Designing a minibinder for the copper chaperone PCu(A)C

The target is the copper chaperone PCu(A)C from Erythrobacteraceae, possibly a single domain of the full protein. The site is a patch of strands and loops that mixes hydrophobic, polar and acidic residues.

Target sequence: MKFTRFAPLALAFTTVALAGCSGEAEEAAAPAAEDVTLEVSNARLMLPAVSGRPGAIYFDVENTGEKNYAIRRADVEGASNAELHGSMEMDGQMMMDSVGQILVNAGESESLEPGGFHVMVFDLDPALEAGGSTEMTLTVVGGKTKTFPVEIRAAGDER

Starting binder, 64 residues: MTEEELKAELEKYPGLFARNFEKLVRIARKTGDKEEVRNLVYGIFGAELPPELIEAILAFLDAQ

Predicted structure:
């Protein structure tokens, strides 16, 4: 009988980049995702106040690596479609348009906040409830992906 | 086309096009990897801009 189940950890020592947030946000997605150095935080899905309307996801993203990424697509568990959008106010009117891609240069960050950029999500599964969670998968130019948890929140309503 | 002329053209489009161009200029000046820049240009602009504007962007960035 041997005391054997520990040897592979020599690989794990390479995560010296733990100098901070080597934990949850960088859960190694399966295979090729280790090339994507985007780190998402504060990701939250705001449910619509009216059932059947789109929801919105906001998050912060930091590119901690040396490669540049353009986020070209988002996929959200529990939504049939998701789109990258920008909201701008000009002359008292809100303008909303697809933004194509969000480029995050190496060593830089972007914030998707209300009144700015967001992921619009459509046809939300009724099983998505405030206080729960879902997942968002970001696809970058070149086809690599990375998946992040998203906290579900209710639309504020004072009636 | 100059950087300013390209930016002015891109401001005619909604969203992040002019801002992404500014970011691409910084990338092109920093990287020696022309294929990375080309892939980003097509990935960001390829479905949205007329081909002649894309070629002008590529020519400008390649000269950086």
């Amino acid at each position: 009988m041997k005391f054997t189940r520990f040897a592979p950890l020599a690989l794990a020592f390479t995560t010296v980049a733990l100098a901070g947030c080597s934990g949850e946000a960088e859960e190694a997605a399966a295979p090729a995702a280790e090339d994507v150095t985007l780190e998402v935080s504060n990701a939250r899905l705001m449910l619509p106040a009216v059932s059947g309307r789109p929801g919105a996801i906001y998050f912060d993203v930091e590119n901690t690596g040396e490669k540049n990424y353009a986020i070209r697509r988002a996929d959200v568990e529990g939504a049939s479609n998701a789109e990258l959008h920008g909201s701008m106010e000009m002359d008292g009117q809100m303008m909303m348009d697809s933004v194509g891609q969000i480029l995050v240069n190496a060593g830089e960050s972007e914030s998707l906040e209300p009144g700015g950029f967001h992921v619009m999500v459509f046809d939300l599964d009724p099983a998505l409830e405030a206080g729960g969670s879902t997942e968002m998968t970001l696809t970058v130019v070149g086809g690599k992906t990375k998946t992040f948890p998203v906290e579900i929140r209710a639309a504020g309503d004072e009636r | 086309m100059t950087e300013e002329e390209l930016k002015a053209e891109l401001e005619k489009y909604p969203g992040l096009f002019a801002r992404n161009f500014e970011k691409l200029v910084r990338i092109a000046r920093k990287t020696g990897d022309k294929e990375e820049v080309r892939n980003l240009v097509y990935g960001i602009f390829g479905a949205e801009l007329p081909p002649e504007l894309i070629e002008a962007i590529l020519a400008f960035l390649d000269a950086q």

Every structure and binding outcome here comes from computation rather than experiment. In the starting model, the binder meets the target with its second and third helices and the loop before helix 2. Each round makes its changes on the best design so far, and they carry forward only if predicted binding improves.

1. What is the binding consequence of L24→R? Prediction: reduced binding. The binder's L24, in helix 2, rests against target L103. With arginine there is no reliable bound pose, plausibly because a charge is poorly suited to this hydrophobic contact.

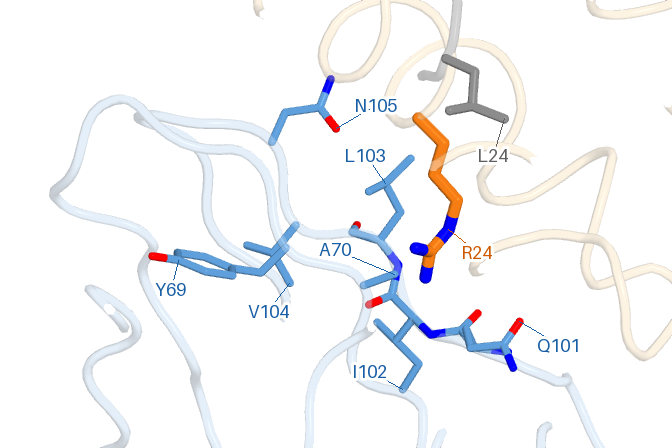
L24→R overlaid on the earlier pose, with the old side chain gray, the new one orange, and target residues including A70 and L103 blue. Each close-up shows one of several predicted models, with close polar atoms joined by dashes; the description keeps to bonds found in a majority of the models.

2. What happens to binding with L24→Y? Prediction: it gets weaker. Tyrosine replaces the same leucine beside target L103, and the binder's placement again becomes uncertain. Both replacements are larger and more polar than leucine, so this spot may need a compact, oily side chain.

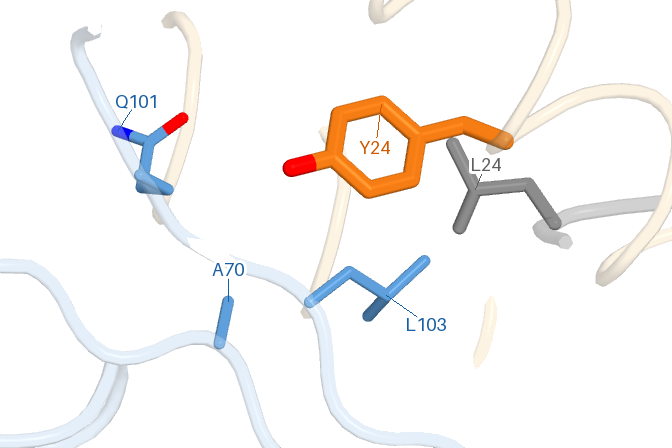
L24→Y beside target A70, Q101 and L103.

3. How does G15→R + K23→H affect complex formation? Prediction: it is disfavored. The binder's loop residue G15 only grazes target M88 and V99. Its K23, in helix 2, lies against target L103, hydrogen-bonds to that residue's backbone and forms a salt bridge with target E110. The variant has no dependable pose. Histidine probably lacks lysine's reach and charge, but either change could be responsible.

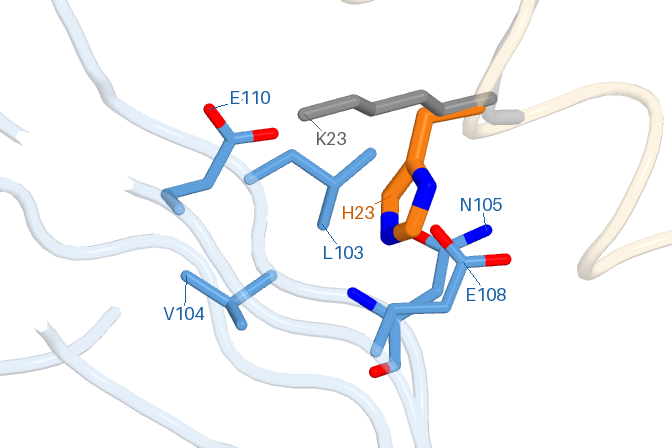
K23→H overlaid on the earlier pose, near target L103, N105 and E110.

4. Does L16→F + E36→S tend to improve or spoil binding? Prediction: it tends to spoil it. The binder's loop residue L16 nestles against target V99, I102 and F117, while its E36, in helix 3, hydrogen-bonds to target N68. No convincing complex emerges afterward. The ring may crowd its neighbors, or serine may be too short to keep the bond.

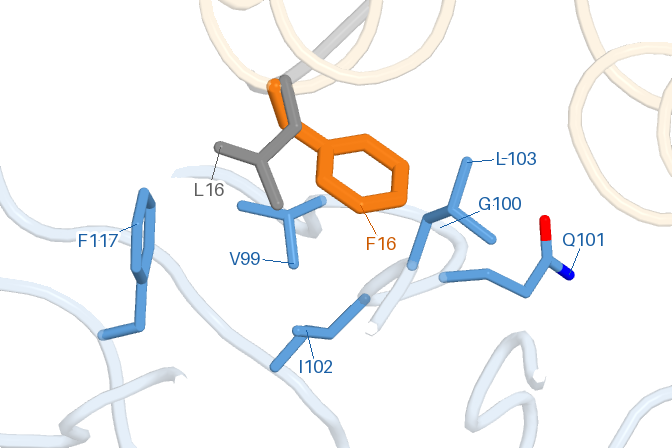
L16→F overlaid on the earlier pose, near target V99, I102 and F117.

5. Could K23→R + G43→N cost the binder some grip? Prediction: yes, the grip loosens. Arginine keeps the charge that pairs with target E110 but has a broader tip. Asparagine adds a side chain where the binder's helix 3 skims target Q101 and V141. Either might disturb the fit, and the pose is too uncertain to tell.

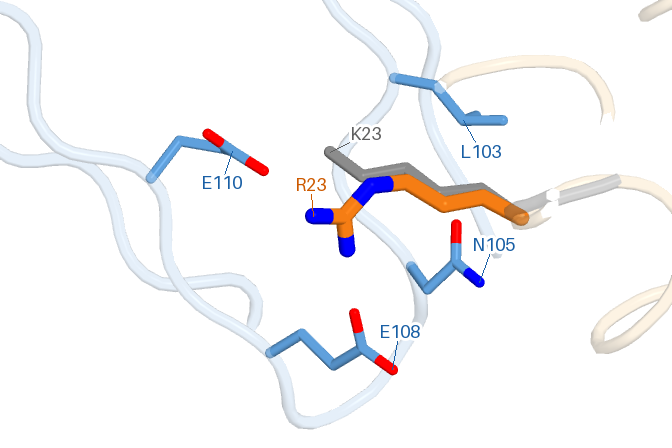
K23→R overlaid on the earlier pose, near target L103, E108 and E110.

6. What does P14→Y + L16→G mean for binding? Prediction: essentially unaltered binding. The binder's loop gives up the contact of P14 with target D97, and those of L16 with target V99, I102 and F117. The new residues only brush the surface, but binder R19 now leans on target F117, which may compensate. Neither change is kept.

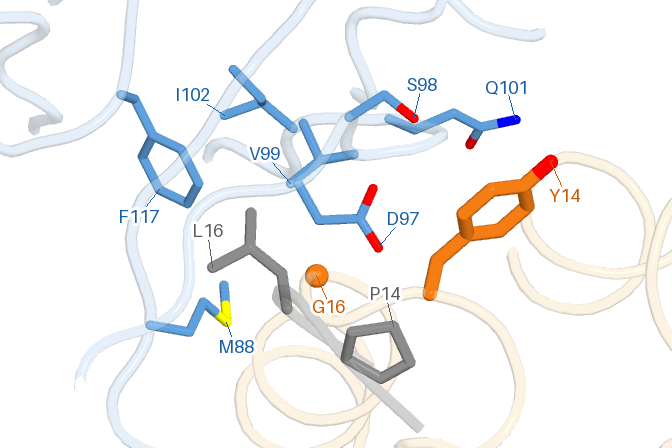
P14→Y + L16→G near target D97, S98, V99 and F117.

7. What happens if we go with L40→D? Prediction: binding gets weaker. The binder's L40, in helix 3, sits at the fringe of target N68, A70 and L103. Aspartate leaves no trustworthy pose, perhaps because burying a charge is costly even where direct contact is light.

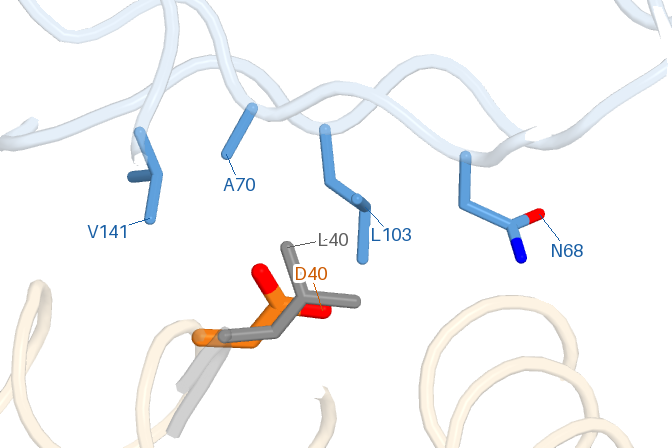
L40→D overlaid on the earlier pose, near target N68, A70 and L103.

8. What does P14→Y + R26→S do to complex formation? Prediction: it is disfavored. The binder's P14 touches target D97, and its R26, in helix 2, forms a salt bridge with target E108. The variant cannot be placed reliably. Losing the bridge is a plausible cause, though this round cannot separate the changes.

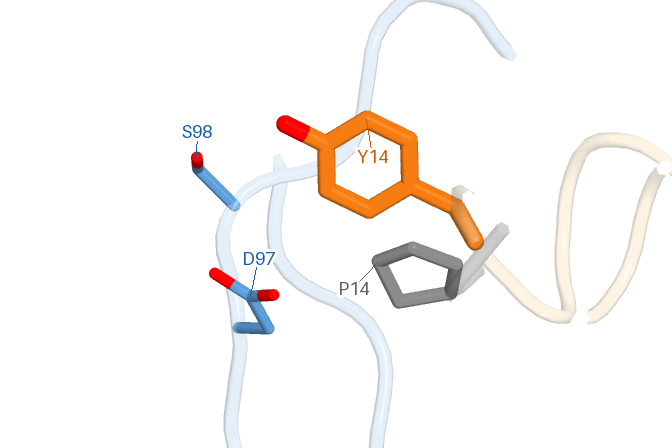
P14→Y beside target D97 and S98.

9. Does N20→Q improve or spoil binding? Prediction: it improves it greatly. The binder's N20, in helix 2, hydrogen-bonds to the backbone of target Q101. Glutamine, one carbon longer, keeps that bond, also bonds to the backbone of target L103 and lies against target F117. The extra reach probably lets its amide satisfy more of the exposed backbone. The pose shifts too: binder P14 gains target M90 and M95, binder L16 trades target V99 and I102 for G116, and binder I44 leaves target A70. This becomes the best design so far.

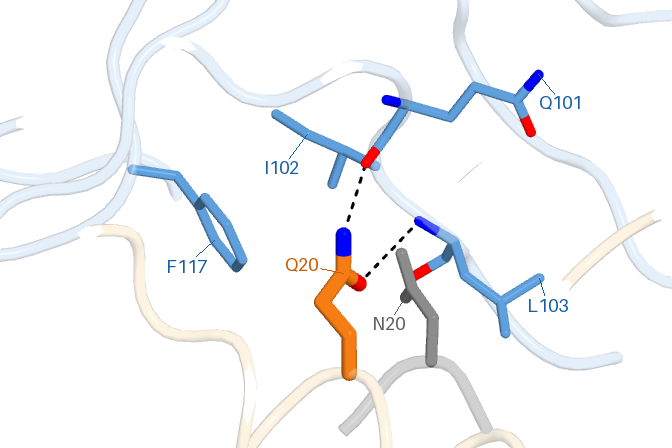
N20→Q beside target Q101, I102, L103 and F117.

10. Could M1→P loosen the grip? Prediction: no, it stays about as before. Neither residue makes lasting contact with the target from the binder's N-terminus, which likely explains the indifference. Methionine stays.

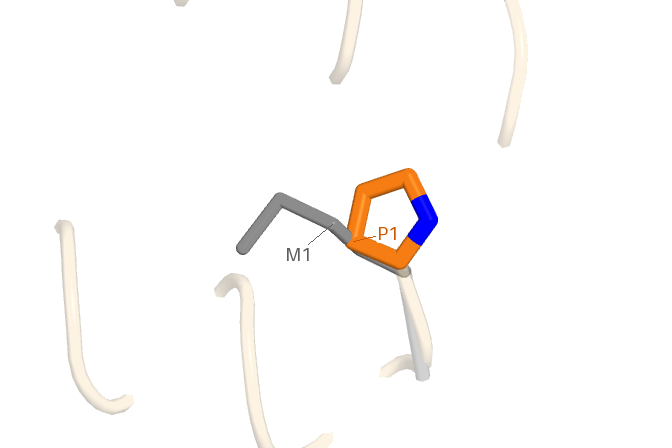
M1→P, with no target residue close enough to draw.

11. What is the binding consequence of R19→H? Prediction: roughly unaltered binding. In the current pose, the binder's R19, in helix 2, forms a salt bridge with target E110 and touches target F117. Histidine keeps the F117 contact and hydrogen-bonds to E110 instead, apparently a fair exchange. The change is not adopted in this round.

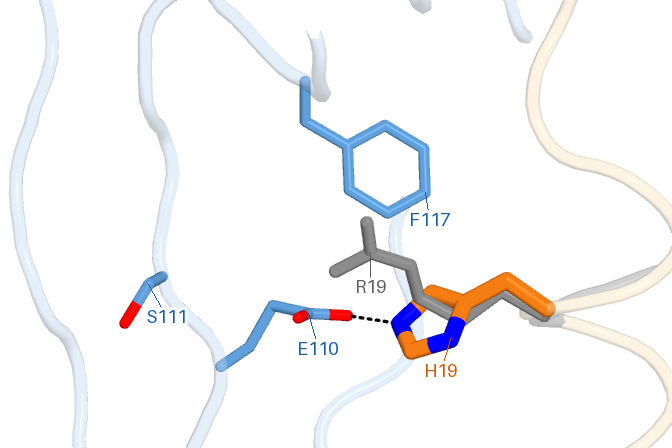
R19→H beside target E110, S111 and F117.

12. What happens to binding with E48→I? Prediction: it gets much weaker. The binder's loop residue E48 sits near target D97, another negative charge. Isoleucine removes that repulsion, yet no credible pose remains. The contacts do not explain this, though a branched, oily residue may suit the polar surroundings poorly.

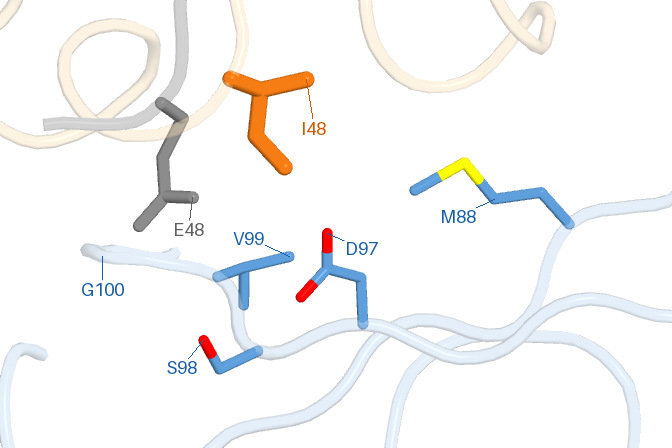
E48→I near target D97, S98 and V99.

13. How does P14→Y alone affect complex formation? Prediction: it is disfavored. The binder's P14 now tucks against target M90, M95, M96 and D97. Tyrosine instead meets target G86, S87, M88 and V99, hydrogen-bonding to the backbone of G86 and S87. Those bonds apparently do not repay the loss of the methionine patch.

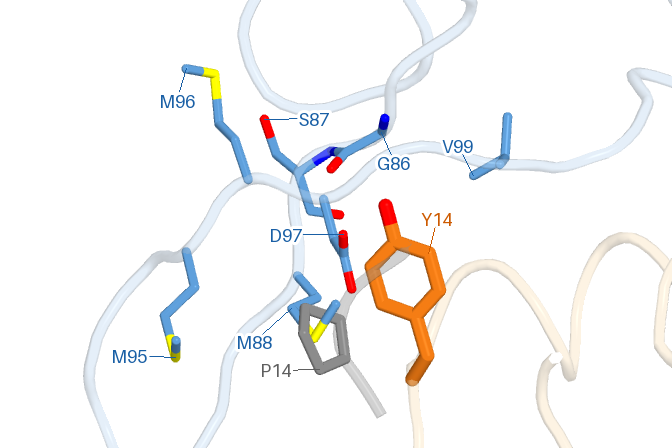
P14→Y among target G86, S87, M88, M95 and M96.

14. Does K23→Y tend to help or harm binding? Prediction: it harms it badly. The binder's lysine lays its carbon chain along target L103, bonds to that residue's backbone and pairs with target E110. With tyrosine, the model cannot settle on a pose. Since the histidine and arginine variants also lost ground, albeit with other changes present, slimness and positive charge may both matter.

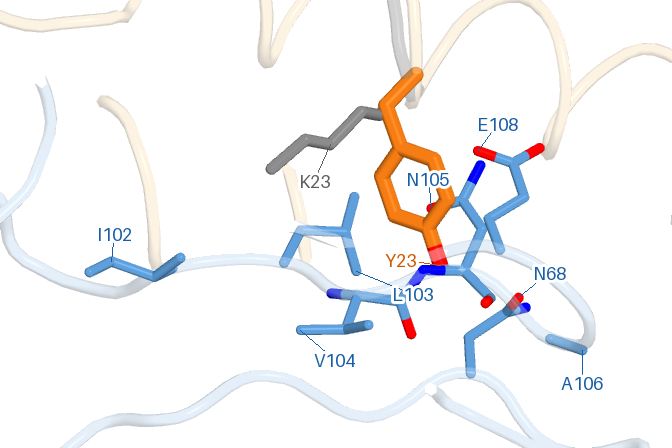
K23→Y overlaid on the earlier pose, near target L103, N105 and E108.

15. Could L16→F alone cost some grip? Prediction: yes, it loosens sharply. The binder's L16 contacts target G116 and F117. Phenylalanine keeps both and adds target S87 and M88, while binder P14 also picks up M88. The added contacts do not account for the loss, although the ring may be too bulky to sit comfortably.

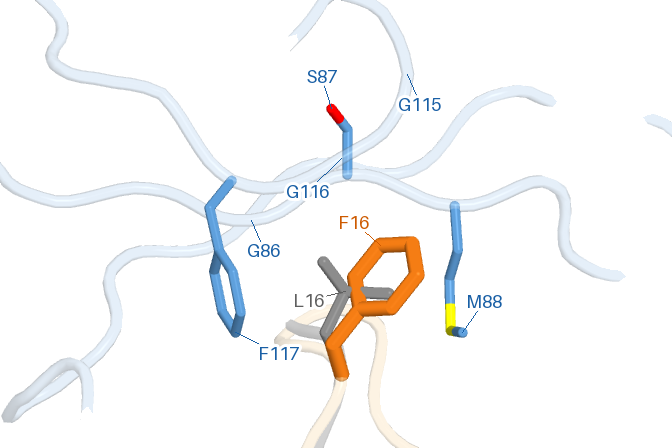
L16→F beside target S87, M88, G116 and F117.

16. What does R19→H + E48→N mean for binding? Prediction: enhanced binding. Binder H19 again hydrogen-bonds to target E110 and touches target F117. At binder position 48, asparagine turns a like-charge encounter with target D97 into a hydrogen bond and also bonds to the backbone of target S98. R19→H alone was neutral, so E48→N probably supplies the gain. Unlike isoleucine, it removes the charge while staying polar. Both changes join the best design so far.

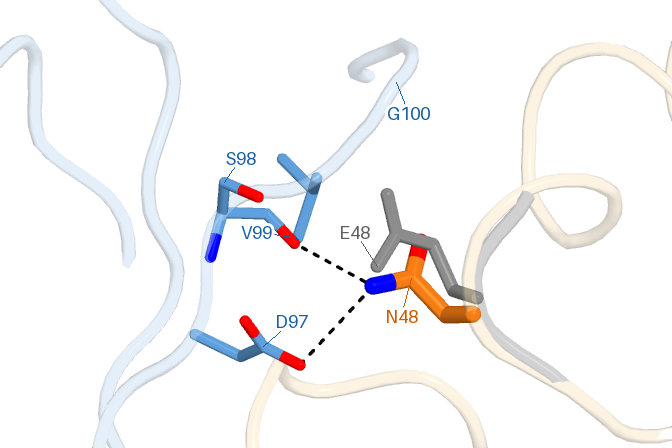
E48→N beside target D97, S98, V99 and G100.

17. What happens if we go with P14→V? Prediction: binding gets much weaker. Valine leaves target M90, M95 and M96 for G86 and V99, and binder G15 gains a backbone bond to target S87. Binder Q20 presses against target I102 and L103 but loses its bond to Q101. Binder K23 loses its bond to target L103, and binder H19 slips off target F117. As with tyrosine, leaving the methionines appears costly.

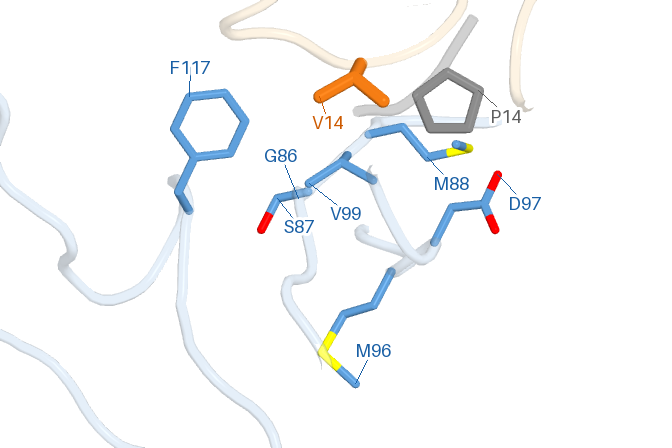
P14→V near target G86, S87, M96 and V99.

18. What does Q20→M do to complex formation? Prediction: it is strongly disfavored. Methionine fits against target I102, L103 and F117, and binder K23 gains a contact with target N105. However, glutamine's hydrogen bonds to the backbone of target Q101 and L103 disappear. The side chains are similar in length, so the amide seems to be what counts.

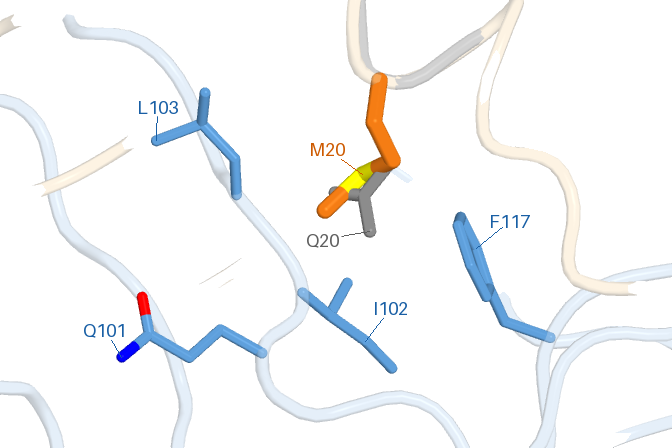
Q20→M beside target Q101, I102, L103 and F117.

The best design overall comes from round 16 and carries R19→H + N20→Q + E48→N. It is predicted to bind far better than the start, with a confidently modelled interface.

Final binder sequence: MTEEELKAELEKYPGLFAHQFEKLVRIARKTGDKEEVRNLVYGIFGANLPPELIEAILAFLDAQ

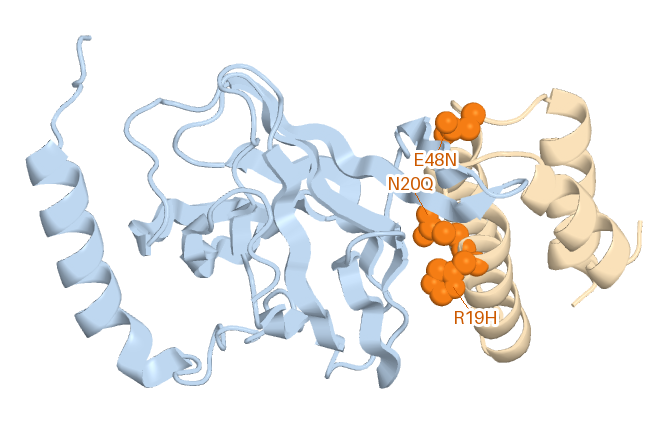
The whole final complex, with the target pale blue, the binder pale orange and the side chains that differ from the start as orange spheres.

So what does this target want? The predictions favor amides that reach its backbone: glutamine at binder position 20 for target Q101 and L103, and asparagine at 48 for target S98 and the neighboring D97 side chain. They also favor proline at binder position 14 against the target's methionines, lysine at 23 spanning target L103 and E110, and leucine at 24 and 40 beside L103. Leucine suits position 16, and position 19 accepts arginine or histidine. Binder R26 and E36 supply polar contacts, though neither is tested alone.

The predictions disfavor charged replacements for the leucines beside target L103, aromatic rings at binder positions 14, 16, 23 and 24, valine at 14, and hydrophobic side chains at 20 or 48, even where a change brings new contacts.